The target was 5-hydroxyisourate hydrolase, an enzyme of uric acid breakdown. Its site combined a patch of strands, carrying leucine and histidine side chains, with the surrounding loops and the C-terminal tail.

Target sequence: MGLSTHVLDTMHGGPAAGMEVALFTTEGDAATLVRRFTLNADGRSDGPLYDNSTLKTGTYRLVFDVAGYFKARGVALPEPNFLNKVSLDFGVAHADQHYHVPLLVSPWSYSTYRGS

The binder was a nanobody, starting from: EVQLLESGGGLVQPGGSLRLSCAASGFTVEDDFMSWVRQAPGKGPEWVSGIINDGGRTYYADSVQGRFTISRDNSKNTLYLQMNSLRAEDTAVYYCARLDFSGSGSSSLWGLFSSRGQGTLVTVSS

Predicted complex (target, then binder):
């Protein structure tokens, strides 16, 4: 278990299937793309983003295409939309621990927490 | 052993109120993202409300916002859902559920929740 994420669509009460996500490593203001992926039917990546043997201490960024997701669901959003992409910058201090970084999101607000 | 036991369901008229309870054992409700999930007859599950371990922040699906209130009593290790202004479309089996990463590959919301109780039936009907 290394690094994982999932997204709950709090407007509709279900997983945010089909949302596009990008994972980066960061160093100061610089970010290096690790991968892009699409959330599956459970609102998760298909596997861990890193497993225990590959996760490193450091800083990371997940970028979630929230507006694209809600538009694809047929939600009428204003122009410009209030939330567009949501970025979560977080740190991994102990690479031997699992890090779960979820997103709870509606068109108007979001939250995260460190899951177990 | 993790166990969740829902109670408080019943028959109620439209506009009425009910309070659901969920007694938990084998873990501490304060430590997890606890949720209520409902499943109407013949339909898939719908997440209704949640309360997060970080300061007890609460979240609601649009369909119940302003009518339902989630809460917990940490001294009793118990989760609650106060349901007001009930409507016929609120008829469902209501489950107390624990959101964690350990759920596995499912095409439904249940893939986000590793543990749930047996459910308690709420029927809103004249």

Residues are numbered sequentially along each chain, not by an antibody scheme. All structures and binding outcomes here were predicted by a computational model, not measured. Each trial altered the best design so far, called the template.

Trial 1 combined F33R and G111N. In CDR1, F33 had rested against target L8, L104 and Y113, while G111 in CDR3 had a backbone hydrogen bond to target R44. By the model, the variant was less likely to bind. It could not be placed reliably on the target. A charge in a hydrophobic patch or crowding at the glycine could each have been responsible.

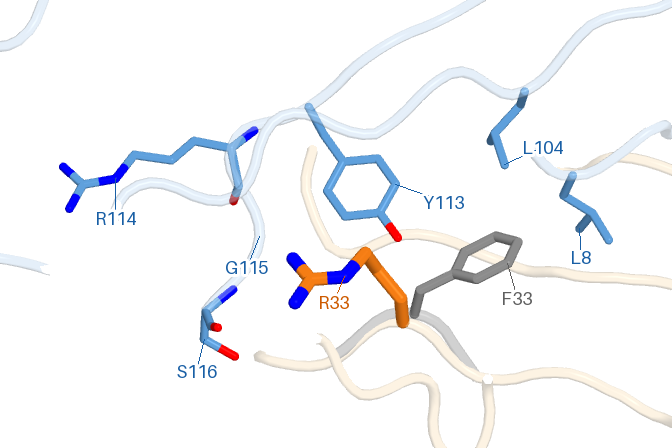
F33R beside target L8, L104 and Y113, with the old side chain gray, the new one orange and target residues blue. Each close-up shows one of several predicted models, with close polar atoms joined by dashes; the text goes by what most predictions agree on, which may be fewer bonds.

Trial 2 paired Y59A with S104L. Y59 in CDR2 had hydrogen-bonded to target S111, whereas binder S104 had no lasting contact. The model judged binding less likely and gave no dependable pose. Losing the tyrosine's ring and hydroxyl seemed the simpler explanation, though the leucine was not tested separately.

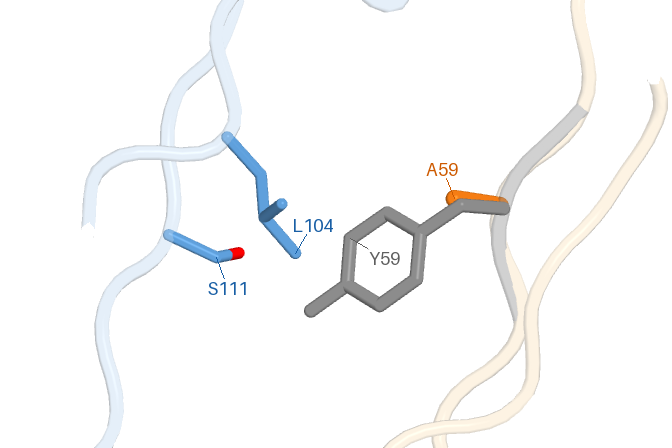
Y59A with target L104 and S111.

Trial 3 made F33G and G111L, again replacing the ring that met target L8, L104 and Y113 and the glycine bonded to target R44. Predicted binding became less likely, and the arrangement of the complex was uncertain. As in trial 1, an aromatic contact was removed and a glycine gained a side chain, so the two effects could not be separated.

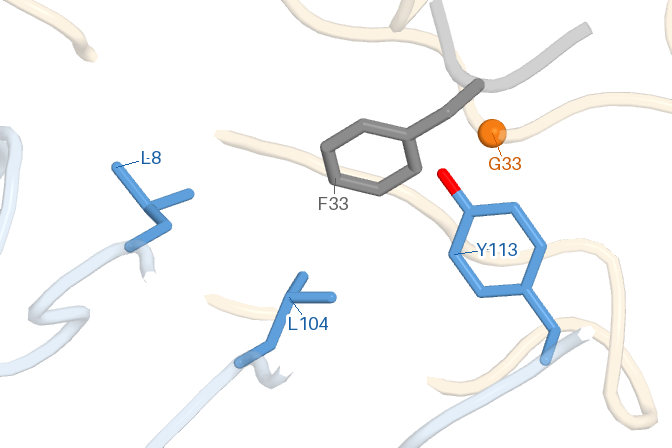
F33G with target L8, L104 and Y113.

Trial 4 introduced S106Q in CDR3, where the serine had a backbone hydrogen bond to target D42. The modelled likelihood of binding was about the same, and the template stayed. Q106 only grazed that aspartate, suggesting that the bond had contributed little.

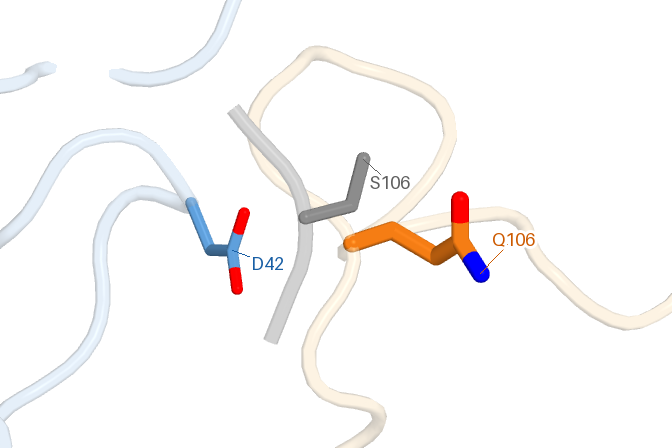
S106Q with target D42.

Trial 5 joined S107N to L112K. Binder S107 had brushed target A41 and D42, and L112 had nestled against target H6, P15 and R44. This variant was less likely to bind in the model, which found no trustworthy placement. Lysine may have spoiled the nonpolar packing and been repelled by the target's arginine, although the asparagine could also have contributed.

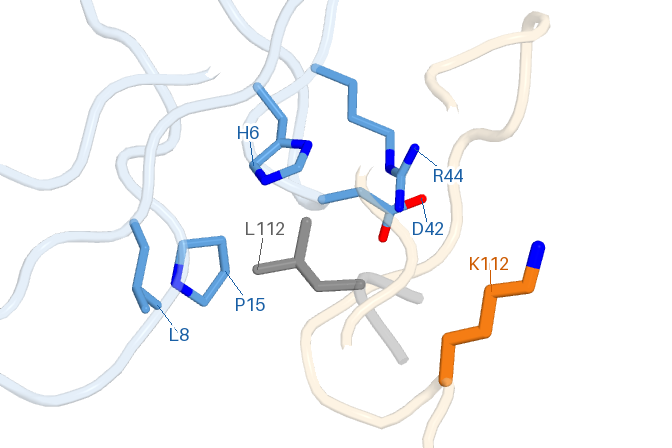
L112K among target H6, P15 and R44.

Trial 6 tested I52A alone, shortening a CDR2 side chain that had leaned on target Y113. Binding was computed to be less likely. No clear pose emerged, but alanine was probably too small to cover the tyrosine ring as isoleucine had.

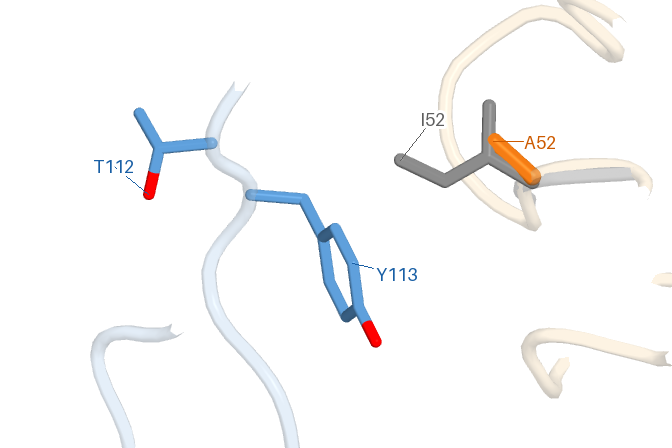
I52A with target T112 and Y113.

Trial 7 placed two glutamates in CDR3, L99E and G103E. L99 had lain against target H6, and G103 had only skimmed target R44. By the model, the variant was far more likely to bind, and it became the template. E99 kept the packing against target H6 and hydrogen-bonded to both H6 and Y113, while E103 met target P48. Elsewhere, binder F101 gained contact with target S116, and binder L112 lost its packing against target P15. A carboxylate can accept hydrogen bonds from histidine and tyrosine, which leucine cannot, so E99 plausibly suited this polar spot, though the trial did not isolate it.

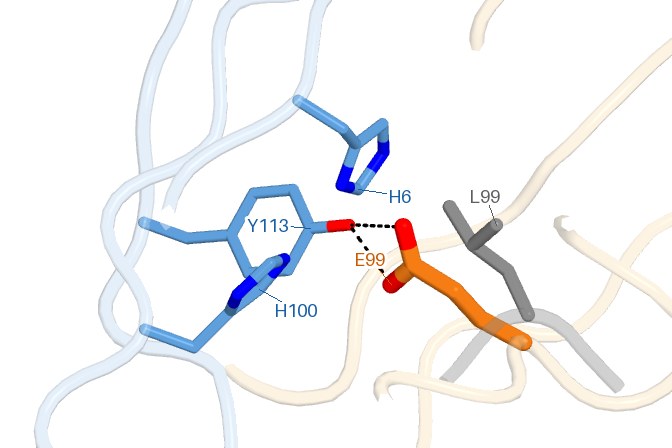
L99E with target H6, H100 and Y113.

Trial 8 made D32Y in CDR1, where the aspartate had scarcely reached target S116. The model rated this design more likely to bind, and the substitution was carried forward. Y32 settled against S116, and binder N53 gained a hydrogen bond to the backbone of target R114. The broad ring may have helped seat the target's tail, and removing a negative charge near the chain's end may also have helped.

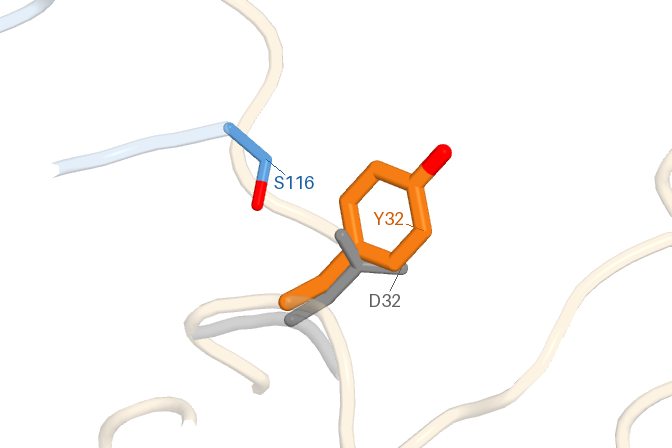
D32Y with target S116.

Trial 9 combined the reversion E103G with S108G. In this template, E103 no longer held a steady contact, and S108 had a backbone hydrogen bond to target D42. Binding was predicted to be more likely, so both substitutions entered the template. G103 lightly touched target R44, G108 kept the backbone bond, and binder F33 regained contact with target L8. The glycines may have let CDR3 bend with less strain, but neither could be credited alone. The result also suggested that E99 had been the more useful glutamate.

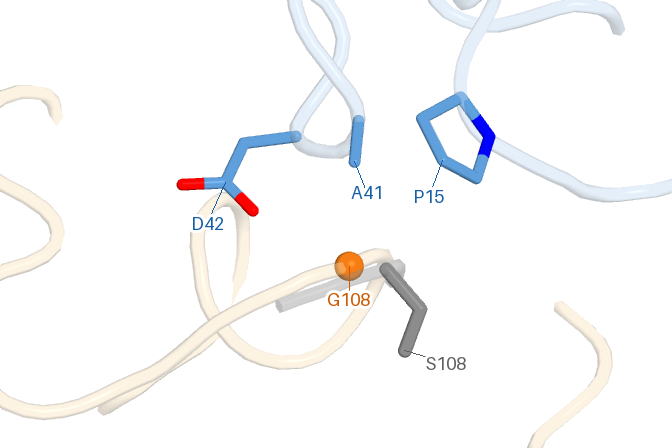
S108G with target P15, A41 and D42.

Trial 10 brought in S102Y and G108Y. Binder S102 had been in marginal contact with target R44, and G108 had the backbone bond to target D42. The pair made binding less likely, according to the model. Y102 packed against target H98 and hydrogen-bonded to it, but Y108 had no stable partner. Since serine and glycine had both supported the bond to D42, position 108 perhaps needed a small residue.

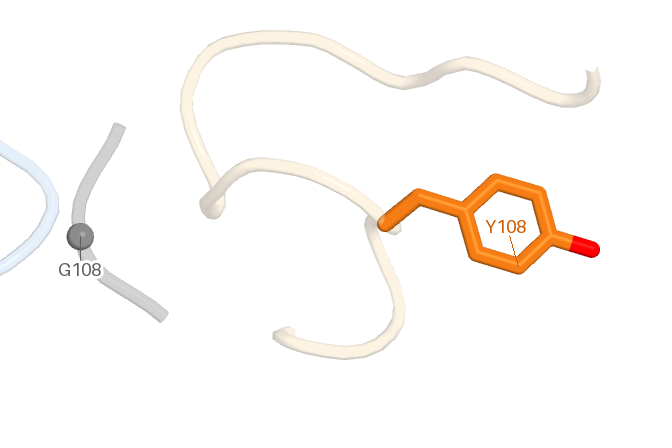
G108Y, with no target residue near enough to be drawn.

Trial 11 made N53G and S106G. N53 had hydrogen-bonded to the backbone of target R114, and S106 had just reached target D42. The model found binding about as likely as before, and the template was retained. G53 lost the contact, while G106 still grazed D42. The asparagine's bond appeared dispensable, unless the second substitution offset its loss.

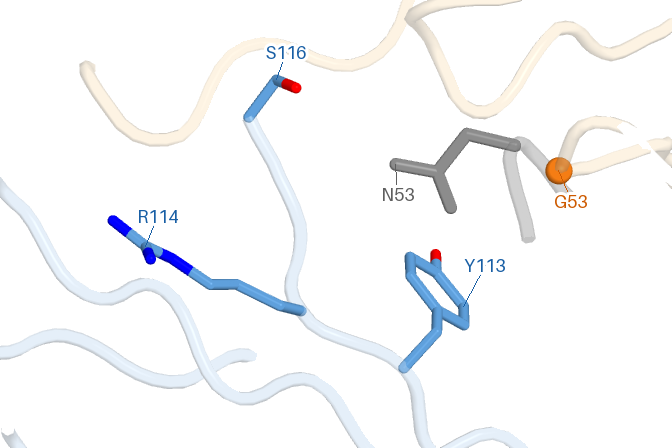
N53G with target Y113, R114 and S116.

Trial 12 tested S114G, at a binder CDR3 position with no persistent target contact. The predicted chance of binding was essentially unchanged, and the substitution was not adopted. The glycine likewise found no partner, and binder L112 stopped packing against target R44 at no evident cost.

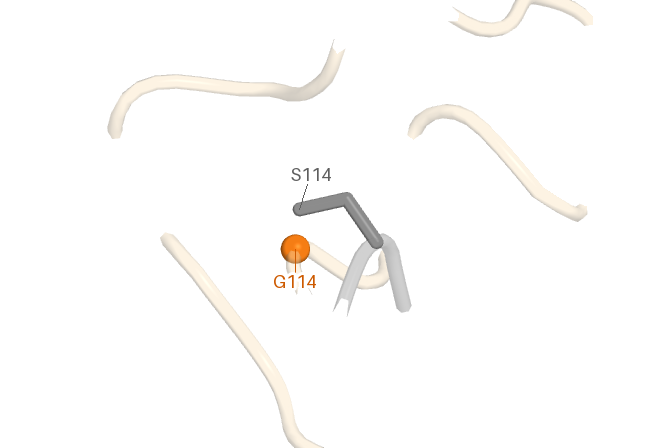
Binder S114G, with no target residue close enough to show.

Trial 13 paired S106A with S107R, replacing serines that had each brushed target D42. By the model, the variant was about as likely to bind as the template, which stayed. A106 remained at the edge of target D42, and R107 only skimmed target A41 and D42. The arginine apparently formed no useful salt bridge despite the nearby acid.

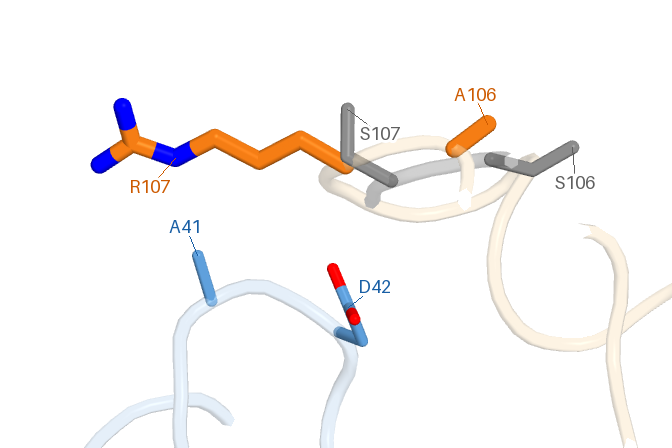
S107R and S106A with target A41 and D42.

Trial 14 introduced D31Y in CDR1, where the aspartate had a backbone hydrogen bond to target S116. The computed outcome was a design less likely to bind. Y31 preserved that bond, so the contacts did not explain the decline.

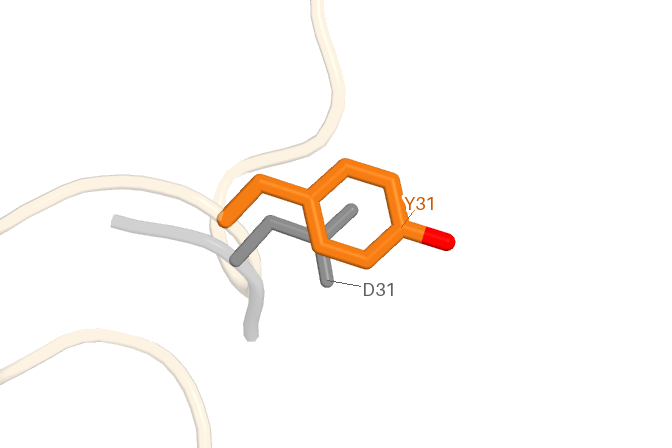
D31Y, with no target residue within drawing range.

Trial 15 made F113I in CDR3, replacing a ring that had lightly touched target L8. Binding became less likely in the model. I113 had no consistent target contact, and binder L112 lost its packing against target R44. That same loss had been tolerated in trial 12, so the phenylalanine may instead have mattered by supporting the loop's shape.

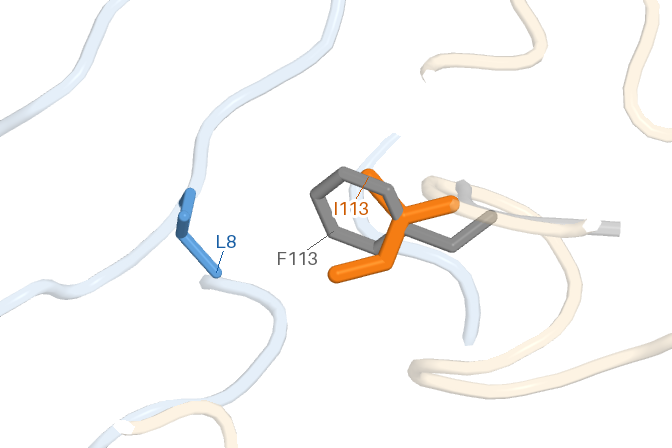
Binder F113I with target L8.

The best design was the template from trial 9, carrying D32Y, L99E and S108G. By the model, it was far more likely to bind than the starting nanobody, and its interface was predicted with confidence.

Final sequence: EVQLLESGGGLVQPGGSLRLSCAASGFTVEDYFMSWVRQAPGKGPEWVSGIINDGGRTYYADSVQGRFTISRDNSKNTLYLQMNSLRAEDTAVYYCAREDFSGSGSSGLWGLFSSRGQGTLVTVSS

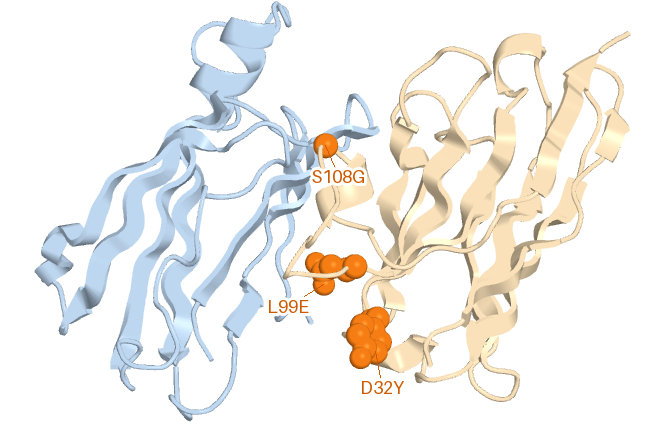
The whole final complex, with the target pale blue, the binder pale orange and side chains that differ from the start as orange spheres.

The predictions favored a hydrophobic core with a well-placed polar partner beside it. Binder F33, W47, I52 and Y59 together covered target L8, L104 and Y113, calling for aromatic or bulky aliphatic side chains, while binder L109 and L112 met target P15. The favored designs had glutamate at binder position 99, next to target H6. In the final complex it hydrogen-bonded to target Y113 and the backbone of target S116, against which binder Y32 and F101 also packed. Binder D100, F101 and G111 held target R44 through backbone hydrogen bonds, and a small residue at binder position 108 did the same for target D42. W47, D100, F101 and L109 were never varied, so their roles rested on modelled contacts alone.

The predictions argued against shortening binder I52, putting tyrosine at D31 or exchanging F113 for isoleucine. Paired substitutions gave less certain warnings against removing the rings of binder F33 or Y59, charging L112, or adding bulk at G108 or G111. Binder positions 53, 106 and 114 tolerated the changes tried, as 107 did arginine, but offered no predicted gain.